# Side-chain swaps in a minibinder for a pentapeptide repeat protein

The target was a pentapeptide repeat-containing protein from Actinomycetota.

Target sequence: MKFGDVRFYEGREMANKEHLKVLKKGVKAWNEWRCGDMNLKPDFSGHDFEGMDLTYVNWMVADLSGCDLSGCCLKQAYMTHANLSNANLRGASIHRADMRNANLVNADFTGADIFEGIFARAVLHQTKFTGANLRESIWIGAFMNEVDFTDCDLTGADFTSAKRSGLITDGAIGCQ

Starting binder: MSEEEREKLEEDYDEKLQKLDKKLQKVRLKRDEISPETFEKKKKKVKKEKKKLDLELEKALSK

Predicted structure:
């Protein structure tokens, strides 16, 4: 028996199985079901989306903590007030997604395409954007501490009233 | 500003934002019933209104 097997990390069932069942029918089915109760708090925590196309998904107030969204398409996704802490978004396509008021602590957006992404009043601590496309993004009132913008493109980004501390901007374009 | 005043401002902001989000989600579900141009116009209007709410809150909190 191999005790150092990485599989010993618990495969705890984090996500709500009913929510997953509805989403598996497609984003449109999820959005329709969700519109019956927009105060519902979706729970997809810890889930691996395996590069799924999530364009237009309604994930307002969703728990997406620790999920794997790497390589997913999240164009125009609604994730306002969502918990994305510790989420893996490496290489995701997040064009025009709305993450207003989201918890992005320790989230990893390395290499993501976040053109016109919205981070207004989001909480970002140790969040990584290495090599990300953040052109025309909105950071109005965002809380940013120790955020890594290494090699990212922030051309046209709006940092009005952003609270910024400890940013890493090596190789960043348009960072001011 | 007192903590109570700050909380009231943030609650008012969250309420207005949620109303705009719910309105837009209903429009998105029925997008096949309107022209693409009308749909994009509605999305752009909501985006502008939400940005205005963000700026108004931050201005109020800075007093």
């Amino acid at each position: 028996m191999k005790f150092g097997d990485v599989r010993f990390y618990e495969g705890r069932e984090m996500a709500n199985k009913e929510h997953l069942k509805v989403l598996k029918k497609g984003v449109k089915a999820w959005n329709e079901w969700r519109c019956g109760d927009m105060n519902l708090k979706p729970d997809f925590s810890g889930h691996d989306f395996e590069g799924m196309d999530l364009t237009y998904v309604n994930w307002m107030v969703a728990d997406l903590s620790g999920c794997d969204l790497s390589g997913c398409c999240l164009k125009q996704a609604y994730m306002t007030h969502a918990n994305l802490s510790n989420a893996n978004l490496r290489g995701a396509s997040i064009h025009r997604a709305d993450m207003r008021n989201a918890n992005l602590v320790n989230a990893d957006f390395t290499g993501a395409d976040i053109f016109e992404g919205i981070f207004a009043r989001a909480v970002l601590h140790q969040t990584k954007f290495t090599g990300a496309n953040l052109r025309e993004s909105i950071w109005i009132g965002a809380f940013m501490n120790e955020v890594d913008f290494t090699d990212c493109d922030l051309t046209g980004a709006d940092f009005t009233s952003a609270k910024r501390s400890g940013l890493i901007t090596d190789g960043a374009i348009g960072c001011q | 500003m007192s903590e109570e005043e700050r909380e009231k401002l943030e609650e008012d902001y969250d309420e207005k934002l949620q109303k705009l989000d719910k309105k837009l989600q209903k429009v998105r579900l029925k997008r096949d019933e309107i022209s693409p141009e009308t749909f994009e116009k509605k999305k752009k209007k909501v985006k502008k209104e939400k940005k205005k709410l963000d700026l108004e809150l931050e201005k109020a909190l800075s007093k």

However plausible they seem, the structures and binding effects described here were predicted, not measured.

## The centre of the interface

The first design swapped D to E at position 21 in the binder's first helix and K to F at position 50 in its second. D21 had touched target M60 and hydrogen-bonded to target T80, while K50 had formed a salt bridge with target D98. Predicted binding was much weaker than for the starting binder, which remained the current lead. No reliable bound arrangement emerged, so contacts could not explain the loss.

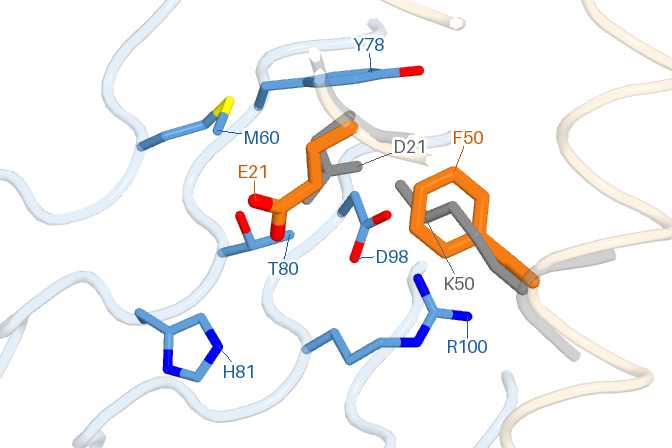
D to E at position 21 and K to F at position 50, overlaid on the starting pose near target M60, T80, D98 and R100, with old side chains gray, new ones orange and target residues blue. The close-ups each come from a single predicted structure, whose polar contacts are dashed; the text follows the consensus of the predictions, so the two can differ.

The next design made only the swap of D to E at position 21, lengthening the acid beside target M60, T80 and the negatively charged D98. Predicted affinity decreased sharply. The binder had no dependable pose, suggesting that the extra reach was hard to accommodate in these surroundings.

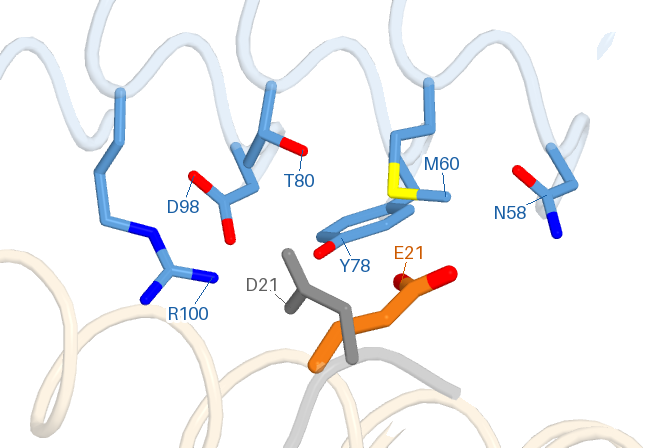
D to E at position 21, among target M60, Y78, T80 and D98.

Two turns earlier, D to Q at position 14 replaced an acid that had only grazed target H81. Predicted binding was far weaker. No convincing complex formed, and the faint original contact offered no explanation.

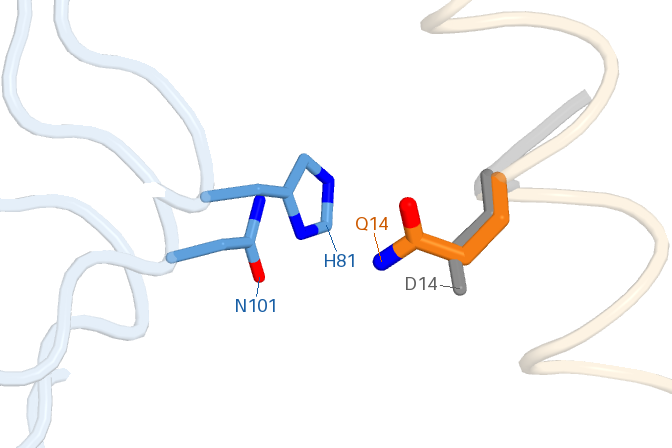
D to Q at position 14, overlaid on the starting pose beside target H81 and N101.

## Along the first helix and its flanks

One design combined R to A at position 28 with L to Y at position 57. Binder R28 had hydrogen-bonded to the backbone of target Y56 and Q76 and rested against target Y56 and Y78; L57, on the second helix, had touched target R121. Predicted affinity was lower. The tyrosine still met R121, but the alanine held no lasting contact. Losing the arginine's reach probably outweighed new links to target N58 and K28 elsewhere, although neither swap was tested alone.

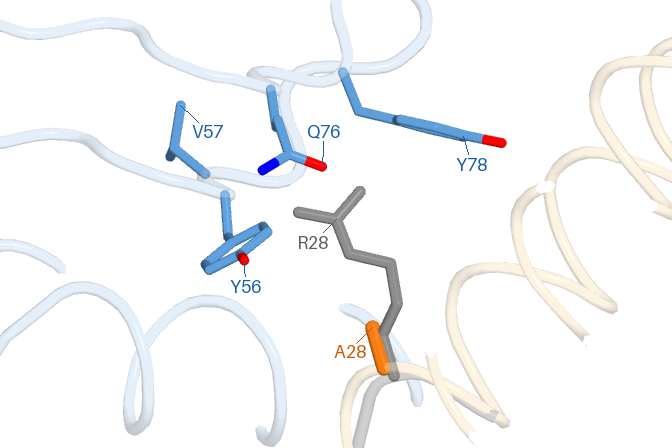
R to A at position 28, facing target Y56, Q76 and Y78.

Swapping Q to Y at position 25 put a ring where glutamine had nestled among target M38, N58 and Y78. Predicted affinity decreased. The tyrosine only brushed N58 and Y78, and the binder lost hydrogen bonds to target N101 and Y56 while gaining a salt bridge to target E116. The rigid ring seemed to fit less well than the flexible amide.

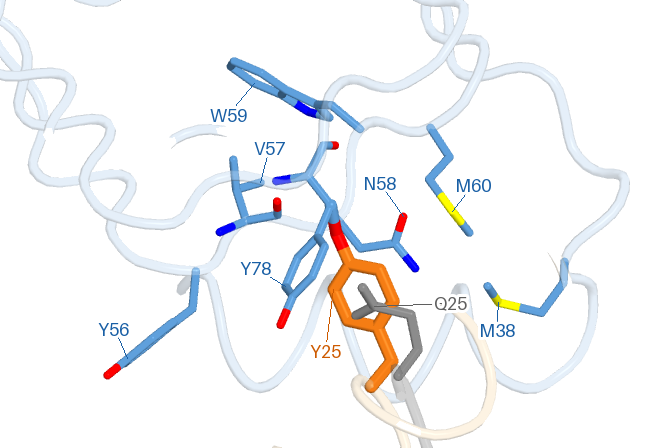
Q to Y at position 25, among target M38, N58 and Y78.

Binder Y13 had hydrogen-bonded to target N101 and leaned on target R121. With Y to W at position 13, predicted binding was weaker. Tryptophan touched both residues but made no hydrogen bond, and contacts with target Y56 and R100 were lost elsewhere. Aromatic bulk apparently could not replace the tyrosine hydroxyl.

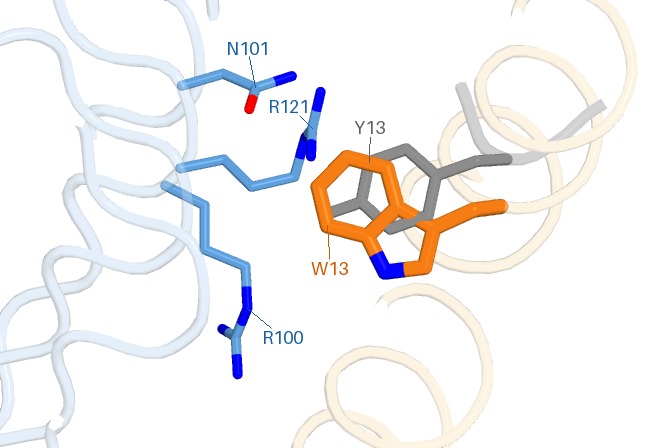
Y to W at position 13, beside target R100, N101 and R121.

Another design paired D to E at position 21, by target M60 and T80, with K to E at position 22, where lysine had lain against target M38. Predicted affinity was much lower, and the binder's placement was uncertain. Because the first swap had already done this alone, the effect of the charge reversal remained unknown.

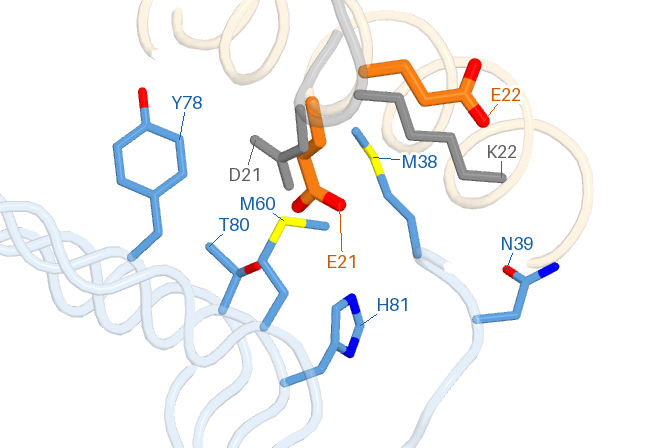
D to E at position 21 and K to E at position 22, overlaid on the starting pose near target M38, M60 and T80.

L to Y at position 29 enlarged a side chain seated against N31, E32 and C35 on a target helix. The result was weaker predicted binding. Tyrosine kept none of those contacts, while hydrogen bonds elsewhere were both gained and lost. The compact leucine probably matched this helical surface better.

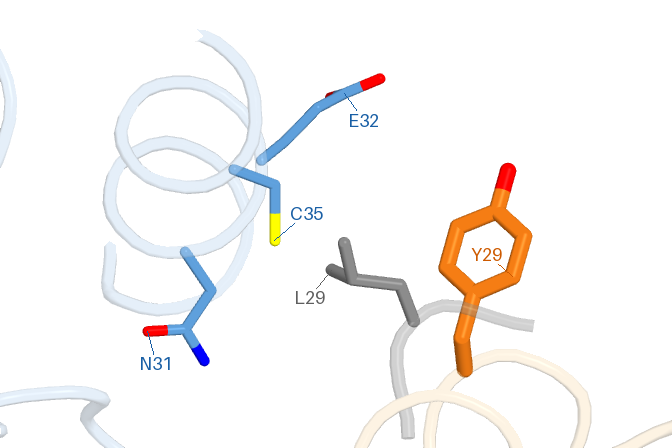
L to Y at position 29, opposite target N31, E32 and C35.

## The patch around target R100

K to M at position 50 removed a positive charge that had paired with target D98 but also lain against the positive target R100. Predicted affinity increased, and this design became the current lead. Methionine still touched R100, while binder K47 took over the salt bridge to D98. Binder D21 moved its hydrogen bond from target T80 to Y78 and no longer sat near D98, and binder F39 met target Y56. The likely benefit was keeping a slender, flexible side chain while relieving repulsion.

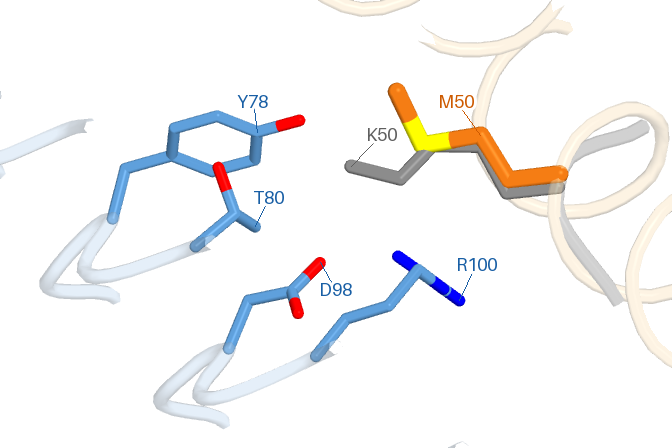
K to M at position 50, beside target D98 and R100.

On that lead, M to W at position 50 replaced the methionine resting on target R100. Predicted binding became much weaker, with no trustworthy pose. Tryptophan was perhaps too bulky, a reading consistent with the earlier design containing phenylalanine here.

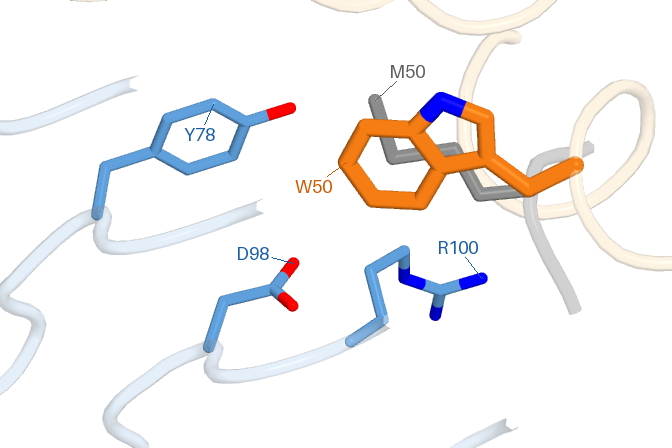
M to W at position 50, near target Y78, D98 and R100.

## The ends and rim of the interface

E to D at position 10 shortened an acid paired with target R121, and Q to E at position 25 charged a residue that, in the current lead, hydrogen-bonded to target N58 and touched Y78. Together they gave far lower predicted affinity. The salt bridge and hydrogen bond survived, but binder E25 touched target C35 instead of Y78. These modest shifts did not explain so large a loss.

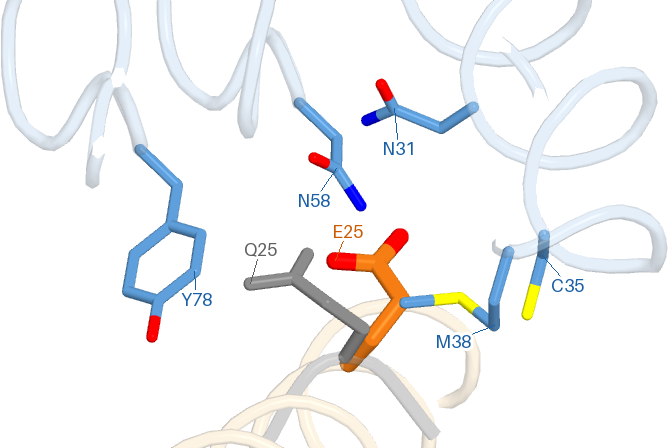
Q to E at position 25, among target C35, N58 and Y78.

Y to E at position 13 came with L to R at position 29. The tyrosine had engaged target N101 and R121, and the leucine target N31, E32 and C35. Predicted affinity decreased steeply. No clear binding mode remained, possibly because charged residues had replaced packing groups at both ends, though their separate costs were unknown.

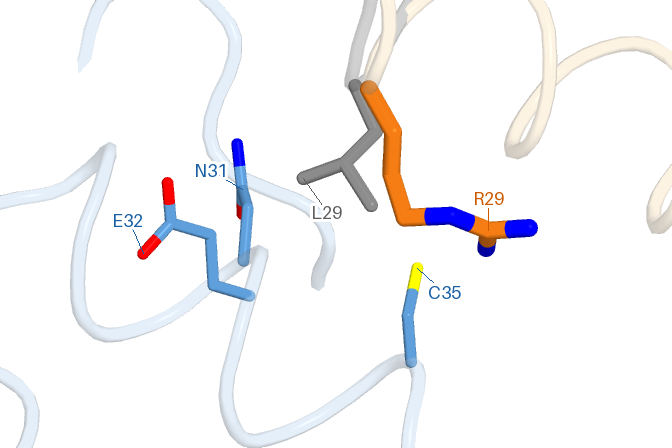
L to R at position 29, overlaid on the lead's pose beside target N31, E32 and C35.

A further design swapped Q to N at position 18, which had skimmed target N39, and E to L at position 40, which had no regular target partner. Predicted binding was much weaker. Neither new residue engaged the target consistently, leaving the result unexplained.

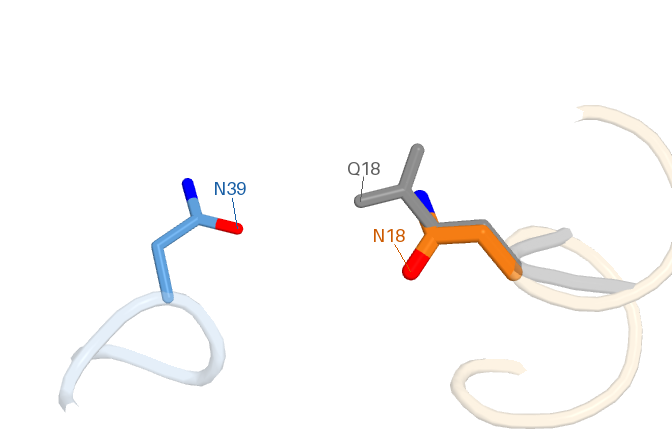
Q to N at position 18, near target N39.

L to D at position 57 placed an acid where leucine had pressed against target R121. Predicted affinity was far lower, and the complex could not be placed reliably. Arginine offers a hydrocarbon stem as well as a charge, and this position probably needed nonpolar surface to cover it.

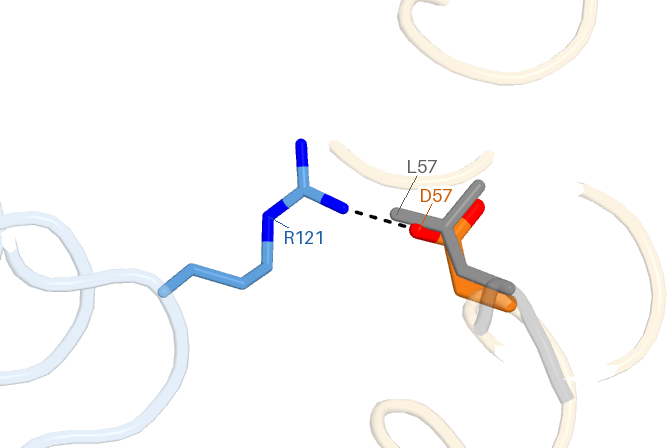
L to D at position 57, next to target R121.

## Around target Y56, N58 and Y78

R to F at position 28 exchanged the arginine bonded to the backbone of target Y56 and Q76 for an aromatic ring. This decreased predicted affinity. Phenylalanine lay against both residues but could not donate hydrogen bonds, suggesting that packing alone was insufficient.

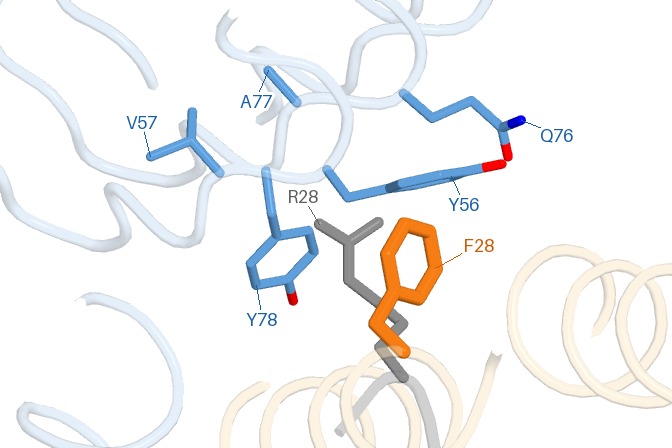
R to F at position 28, facing target Y56, V57 and Q76.

Q to M at position 25 and K to A at position 47 replaced the binder's hydrogen-bond partner for target N58 and its salt-bridge partner for target D98. Predicted binding came out weaker. Methionine touched target C35, M38 and N58, while alanine found no steady partner. Either missing polar link could have been responsible.

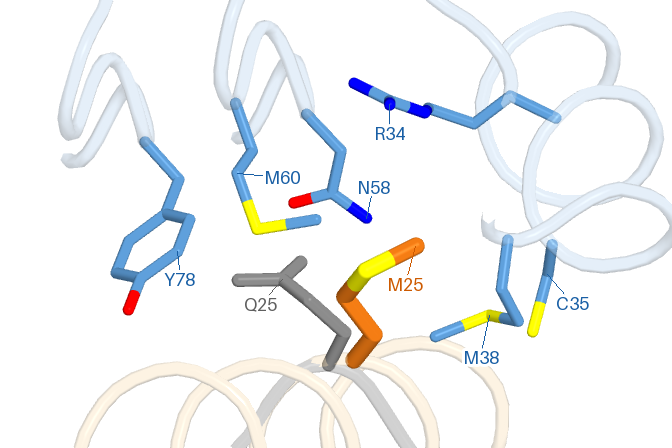
Q to M at position 25, among target C35, M38 and N58.

D to Q at position 14 and D to E at position 21 were then combined. In the current lead, D14 had no persistent target contact, while D21 touched target M60 and hydrogen-bonded to target Y78. Predicted binding was stronger, and both swaps joined M50 in the new lead. Binder Q14 hydrogen-bonded to target H81, and binder E21 kept its packing while bonding to both target Y78 and T80. Each swap alone had sharply lowered the starting binder's predicted affinity, so their longer reach presumably helped only in partnership, with M50 present, or both.

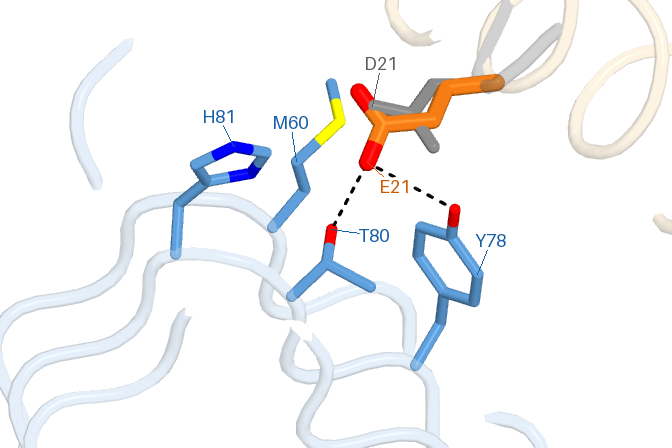
D to E at position 21, among target M60, Y78, T80 and H81.

Q to M at position 25, beside target N58 and Y78, was paired with L to A at position 29, against target N31, E32 and C35. Predicted affinity was much lower than for the current lead. Methionine kept the packing but lost the N58 hydrogen bond, and alanine no longer held the target helix. Both losses may have contributed.

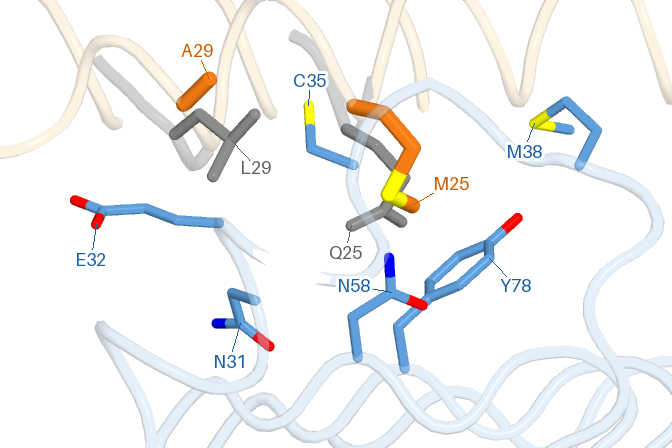
Q to M at position 25 and L to A at position 29, near target N31, E32, C35, N58 and Y78.

## The whole interface

The best design carried D to Q at position 14, D to E at position 21 and K to M at position 50. Its predicted binding was far stronger than the starting binder's, and its interface was modelled with confidence.

Final binder: MSEEEREKLEEDYQEKLQKLEKKLQKVRLKRDEISPETFEKKKKKVKKEMKKLDLELEKALSK

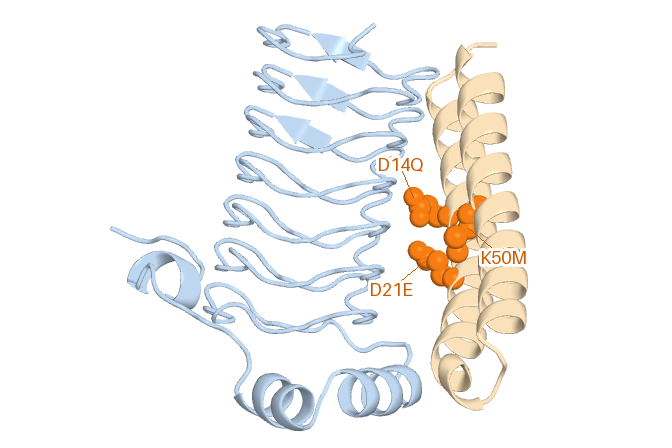
The final complex, with the target pale blue, the binder pale orange and side chains differing from the start as orange spheres.

Along the binder's first helix, the predictions favored well-placed hydrogen bonds: Y13 to target N101, Q25 to target N58, and R28 to the target backbone around Y56 and Q76. Q14 and E21 bonded to target H81, Y78 and T80, but were favored only when tried together alongside M50.

They also favored medium-sized nonpolar side chains: L29 against the target helix, M50 against target R100 and L57 against target R121. Salt bridges completed the modelled interface, joining binder acids at 10, 32, 54 and 58 to target arginines and lysines, and binder K47 and K51 to target D98 and D158, though most went untested.

The predictions disfavored aromatic rings at positions 25, 28, 29 and 50, tryptophan at 13 and an acid at 57, as well as designs that trimmed 28, 29 or 47 to alanine. Beside target R100, a flexible neutral side chain at position 50 was preferred to a positive one.